# Editing a minibinder against B9 domain-containing protein 2

The target is B9 domain-containing protein 2.

Target sequence: MAEVHIIGQIREAKDFPKPHLFCKWHLHIGNNWKVIEGKCEGQTQVAWSQFDNVCRWSFPVDIHLATAGLQGWPKIYIEVYHLDWLGRAHLFGYGLVTVPSSPGNHKLDCYTWRPFGSLKERFTQFFLGGGVHLRYPDWILSPGERYKLSTEAMGVVSFDLSVILRNFTNYGVEYQ

Starting binder: SPAIEMYKGRIALAELMMEGTRREIADPEVSDKERERDKHFLQFLSNLRDLQEDYLWDAREAQ

All structures and effects described here come from computational predictions, and none was confirmed by experiment.

1. P2->A + F44->W + L48->R was predicted to destabilize the complex. On the binder's second helix, F44 and L48 had both rested against target L96. W44 and R48 left it and hydrogen-bonded to the backbone of target Y94 and F126, respectively, while A2 lost the proline's contacts and the binder shifted. Polar bonds may have been a poor trade for nonpolar packing.

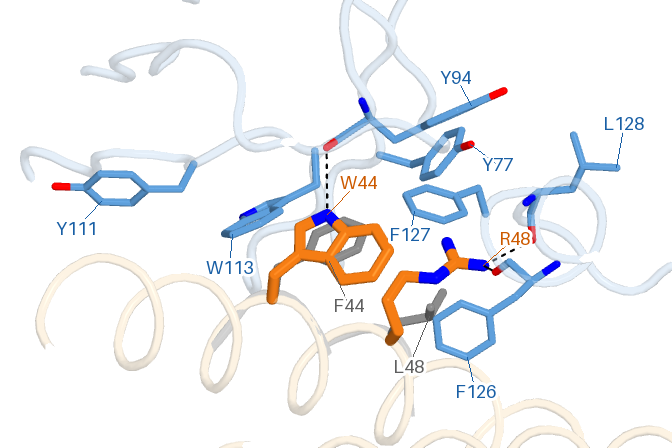
F44->W and L48->R near target Y94, W113 and F126, with old side chains in gray, new ones in orange and target residues in blue. In every panel, a dashed line is a polar contact in that particular model; the discussion ignores those that don't recur across predictions.

2. E5->M + E53->N + Y55->E scored about level with the parent sequence, still the starting binder. M5 settled against target Y136, N53 gave up a faint contact with target Q71, and E55 hydrogen-bonded to target H28 as the tyrosine had. The edits were not kept.

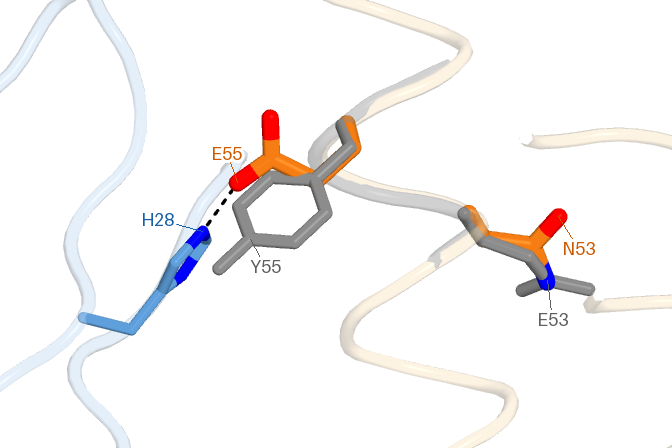
Y55->E and E53->N, shown with target H28.

3. R10->K, in the first helix, made no appreciable difference and was set aside. Arginine had hydrogen-bonded to the backbone of target F126 and G129 and lain against F126 and F127. Lysine kept only the F126 interactions, suggesting that the others were dispensable.

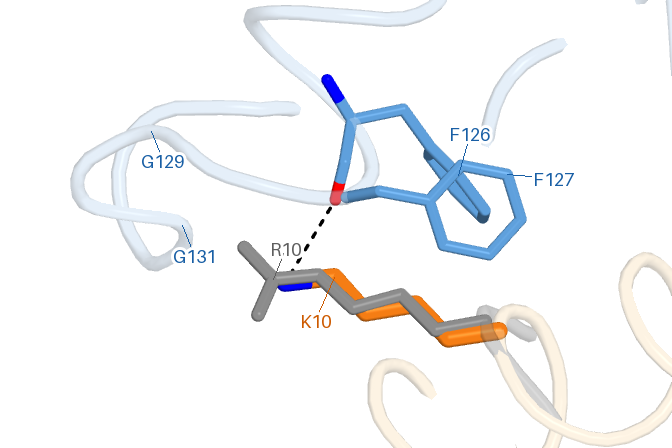
R10->K beside target F126, F127 and G129.

4. R10->G + F44->I scored far below the parent sequence, and the binder could not be placed reliably. Glycine removed the side chain that had reached target F126, and isoleucine replaced the ring lying against target G95, L96, W113 and F123. Either loss could have been responsible.

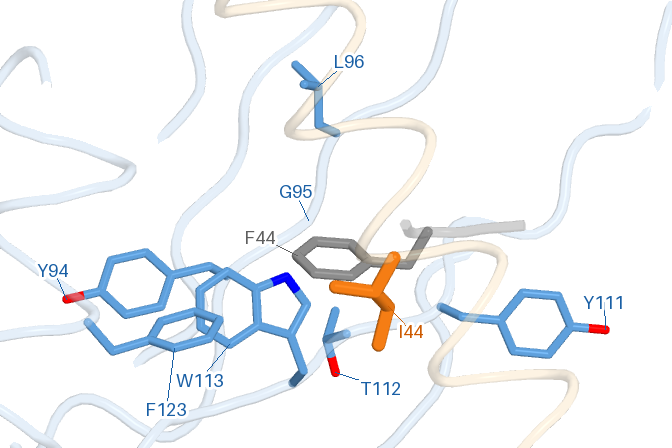
F44->I among target G95, L96, W113 and F123.

5. F41->Y was predicted to stabilize the complex and became the parent sequence. Tyrosine lay against target W113 and T151 just as phenylalanine had, with no hydrogen bond evident for its hydroxyl. Nearby, binder H40 gained a hydrogen bond to target Y111 and binder F44 reached target Y94, so the benefit may have come from better seating of the second helix.

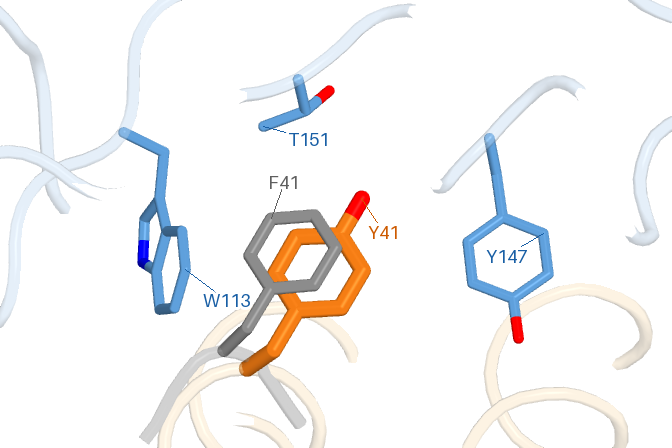
F41->Y next to target W113, Y147 and T151.

6. L13->M + D54->T left the prediction essentially unchanged and was not retained. Methionine covered the same greasy target residues as leucine: F126, F127 and I140. T54 stayed against target G72 but lost the aspartate's hydrogen bond to Q71 and salt bridge to K75, at no net cost in this pairing.

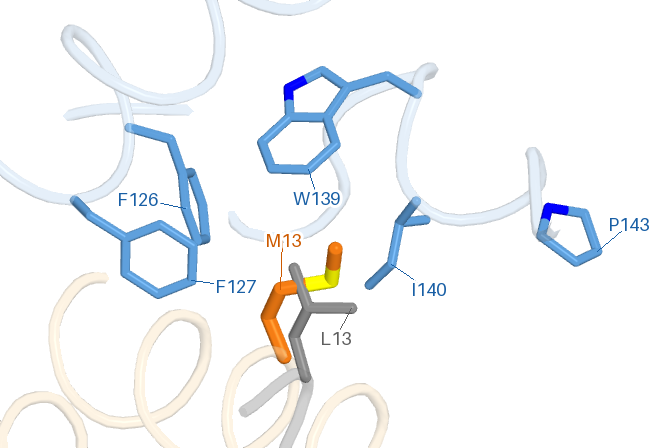
L13->M facing target F126, F127 and I140.

7. F44->D + N47->D was predicted to destabilize the complex severely, leaving no trustworthy binding mode. F44 had covered target Y94, G95, L96 and W113, while N47 had hydrogen-bonded to the target's L96 backbone and T98. Burying carboxylates there would probably be costly, and aspartate lacks asparagine's hydrogen-bond donor.

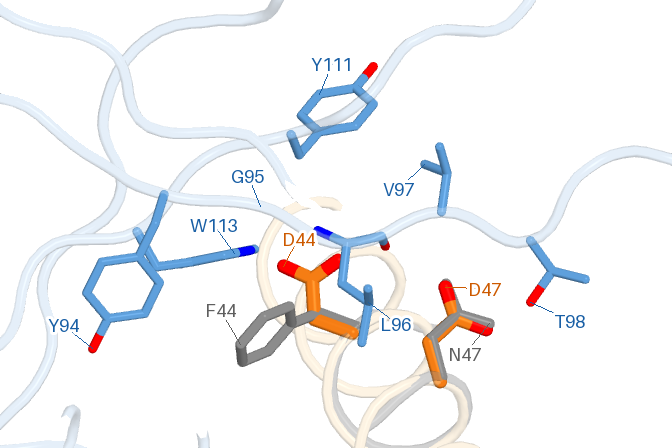
F44->D and N47->D near target L96, T98 and W113, with the variant laid onto the earlier design's pose.

8. E24->V scored below the parent sequence. The first-helix glutamate had only grazed target K148, and valine made no lasting contact. Binder N47 also lost its hydrogen bond to target T98. The loss may reflect a weaker attraction to the lysine, or valine's poorer fit in a helix.

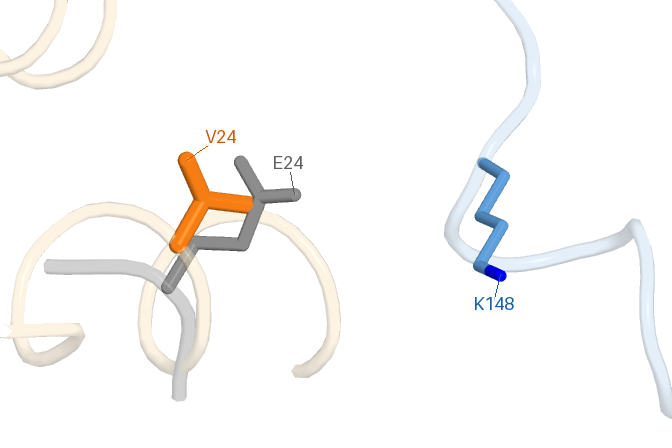
E24->V near target K148.

9. F44->L fell far below the parent sequence, with no dependable placement of the binder. This edit isolated position 44 and showed that hydrophobicity alone was insufficient. The target surface formed by Y94, G95, L96 and W113 seemed to need phenylalanine's size and flat shape, consistent with the earlier variants carrying tryptophan, isoleucine or aspartate.

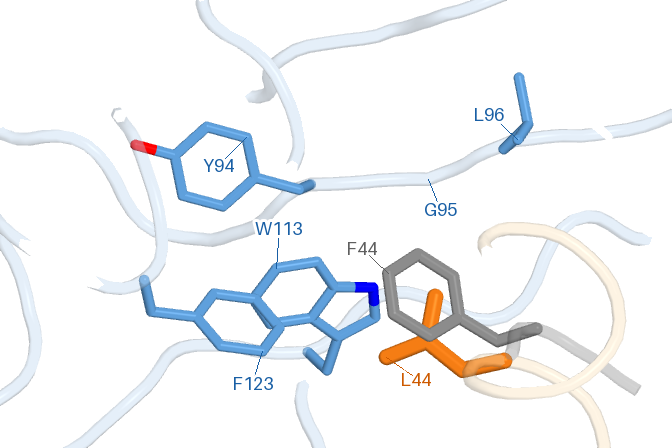
F44->L against target Y94, G95, L96 and W113.

10. R10->K + Y55->L scored above the parent sequence and replaced it. K10 preserved the interactions with target F126 but dropped the backbone bond to G129. L55 packed against target H28, which the tyrosine by then only brushed. Because R10->K had been neutral alone, leucine was the likelier contributor, although that earlier comparison lacked binder Y41.

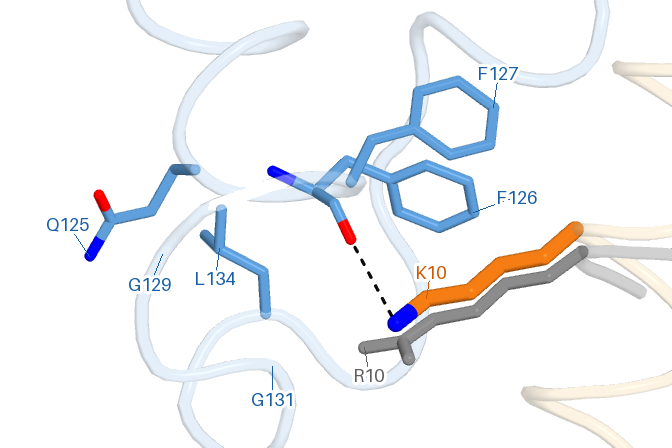
R10->K alongside target F126, F127 and G129.

11. For E5->R + E24->F + D38->N, the predicted effect was destabilizing. Position 5 stayed clear of the target. E24 now had a salt bridge to target K148 and D38 lay at that lysine's edge, but neither replacement held a contact. Removing negative charge near K148 was a plausible cause.

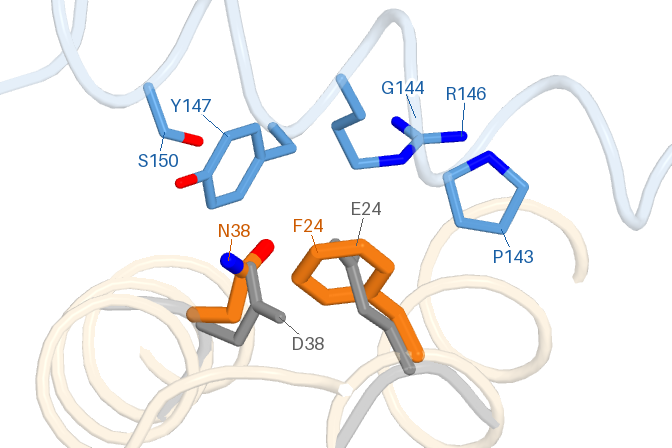
E24->F and D38->N near target R146 and Y147, with the old binder laid onto the new pose.

12. H40->E + L51->E + D58->S scored far lower, and no reliable arrangement of the complex emerged. All three sites had engaged the target: H40 at Y111 and W113, L51 at H28, K75 and L96, and D58 at G30 and N31. Putting charge into the leucine's packed site probably hurt, but its share could not be separated.

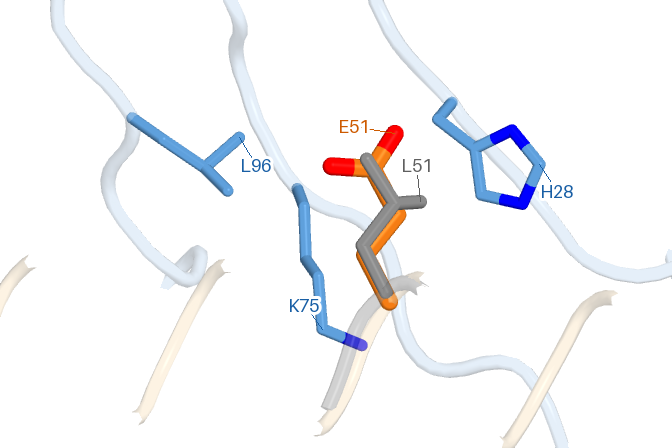
L51->E among target H28, K75 and L96, with the variant laid onto the earlier design's pose.

13. S1->Y + T21->W + W57->Y was predicted to destabilize the complex. Y1 stayed off the target, and Y57 retained the contact with target Q71. W21 added target Y147 to the threonine's contact with K148, but binder M17 lost target F123 and binder H40 lost target W113. The bulky ring may have disturbed packing elsewhere.

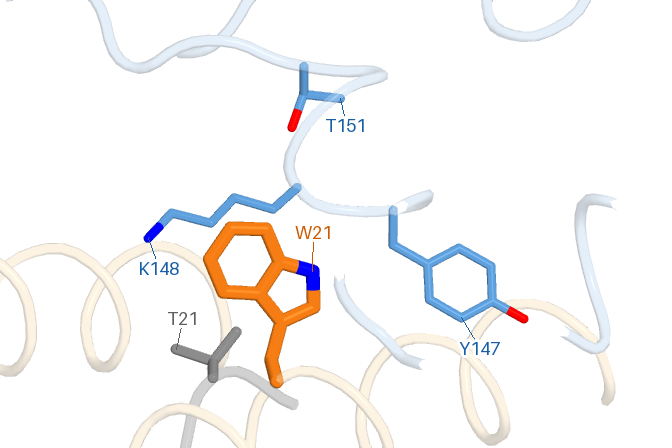
T21->W beside target Y147, K148 and T151.

14. S1->N scored much the same as the parent sequence and was not adopted. Neither residue at the binder's tip engaged the target. Binder K10 lost its hydrogen bond to the target's F126 backbone without evident penalty.

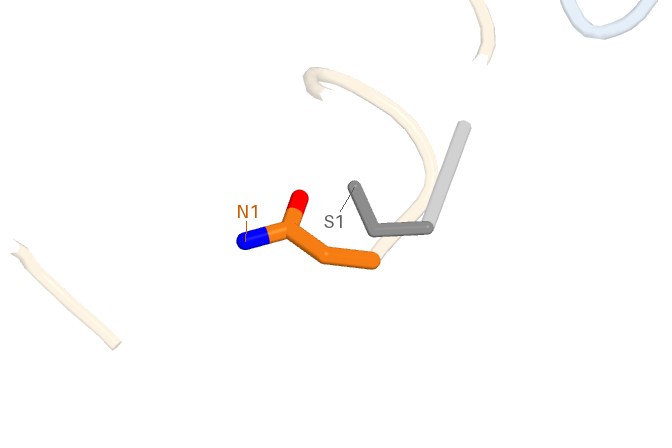
S1->N, with no target residue close enough to be drawn.

15. T21->M + E29->D + Q43->E was predicted to stabilize the complex, and all three edits entered the parent sequence. Position 21 switched from target K148 to Y147, whose aromatic ring suits a flexible, nonpolar methionine. Loop position 29 and second-helix position 43 made no lasting target contacts before or after. M21 offered the most visible explanation, though it was never tested alone.

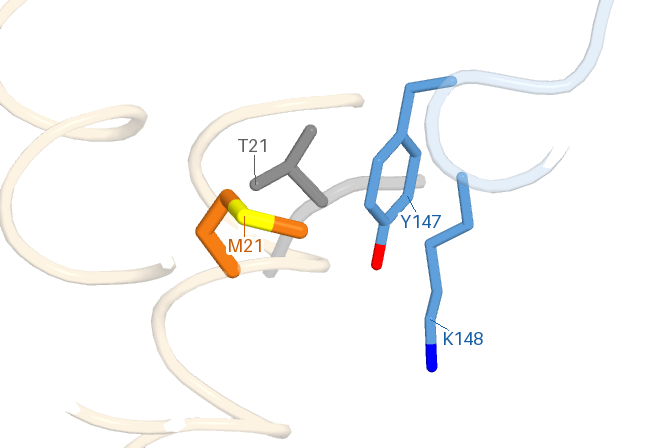
T21->M near target Y147 and K148.

16. M6->K + M21->F scored far below the parent sequence. K6 skimmed target G129, G130 and G131, whereas M6 had been free of steady contacts. F21 still met target Y147, but the binder moved, and its H40 lost both the bond to target Y111 and packing with W113. As with tryptophan, a rigid ring at 21 may have fitted poorly, though the lysine could also have contributed.

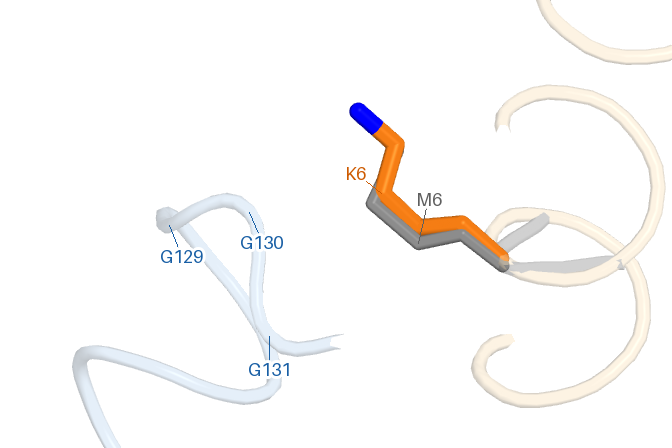
M6->K by target G129, G130 and G131, with the old binder laid onto the new pose.

17. With D54->E + W57->H, the complex was predicted to be much less stable. The longer glutamate kept its charge and its contact with target G72, yet lost the bonds to Q71 and K75. The smaller H57 still touched Q71. Since D54->T had lost the same bonds harmlessly, the contacts did not fully explain this drop.

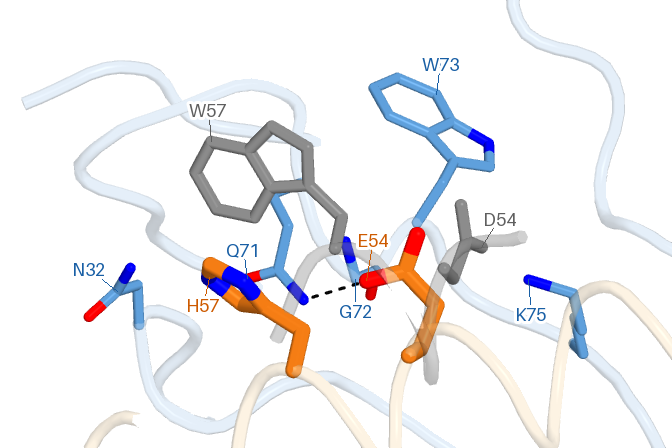
D54->E and W57->H around target Q71, G72 and K75.

18. E53->Q had a negligible predicted effect and was not carried forward. Glutamate had been in marginal contact with target Q71, and glutamine had no steady partner. As with the earlier asparagine, the charge here appeared unnecessary.

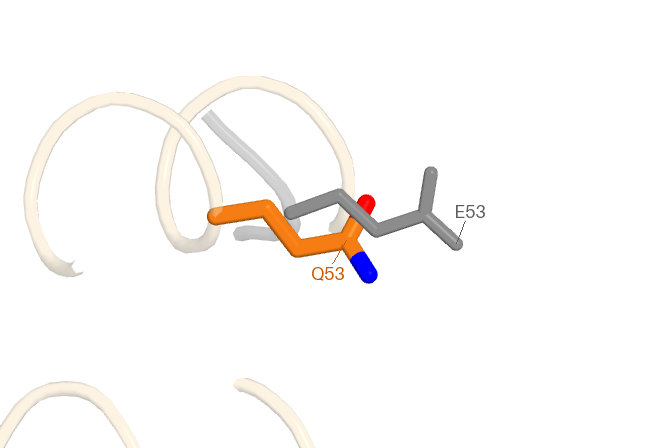
E53->Q, with no target residue near enough to be drawn.

19. E24->Q + D54->A scored far below the parent sequence. Q24 hydrogen-bonded to target Y147 and stayed against K148, but could not form the salt bridge. A54 lost the bonds to target Q71 and K75 and, unlike threonine, most of the packing against G72. Weakening both ends of the interface together may explain the size of the loss.

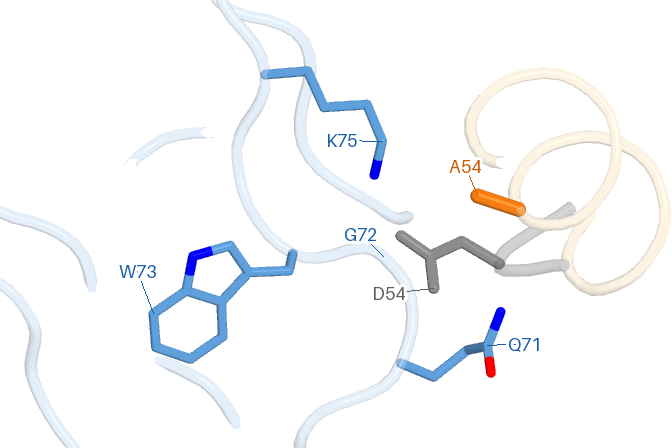
D54->A near target Q71, G72 and K75.

The best design was variant 15, which carried R10->K + T21->M + E29->D + F41->Y + Q43->E + Y55->L. It scored far above the starting binder, and its interface was predicted with confidence.

Final binder: SPAIEMYKGKIALAELMMEGMRREIADPDVSDKERERDKHYLEFLSNLRDLQEDLLWDAREAQ

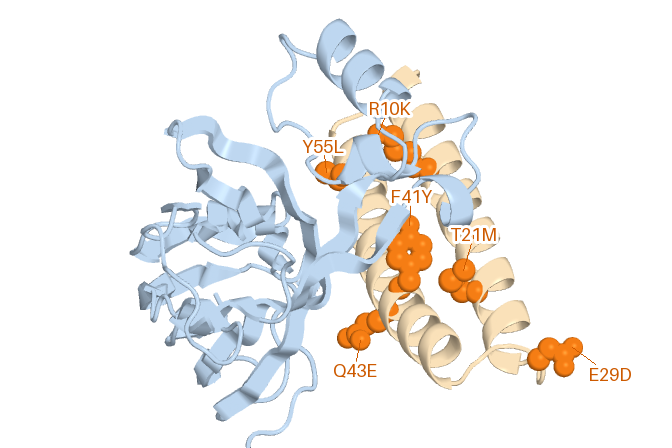
The whole final complex, with the target in pale blue, the binder in pale orange and side chains that differ from the start as orange spheres.

The predictions favored a second helix anchored by binder F44 on target Y94, G95, L96, W113 and I140, with L48 and L51 extending the nonpolar packing over L96. Beside them, tyrosine was preferred to phenylalanine at binder position 41, against target W113 and T151. Binder H40 and N47 supplied hydrogen bonds to target Y111, T98 and the L96 backbone.

On the first helix, the favored design placed the flexible nonpolar side chains of L13, M17 and M21 against target L141 and Y147. At the edges it paired acids with target lysines: binder E24 and E34 with K148, and D54 with K75, although threonine was tolerated at 54 in one combination. Leucine at 55 accompanied a gain, while binder positions 1 and 53 accepted the polar replacements tried.

Above all, the predictions argued against replacing F44, and also against removing the acid at 24. On the less certain evidence of combined edits, they disfavored large rings at 21 and charged side chains at 47, 48 or 51.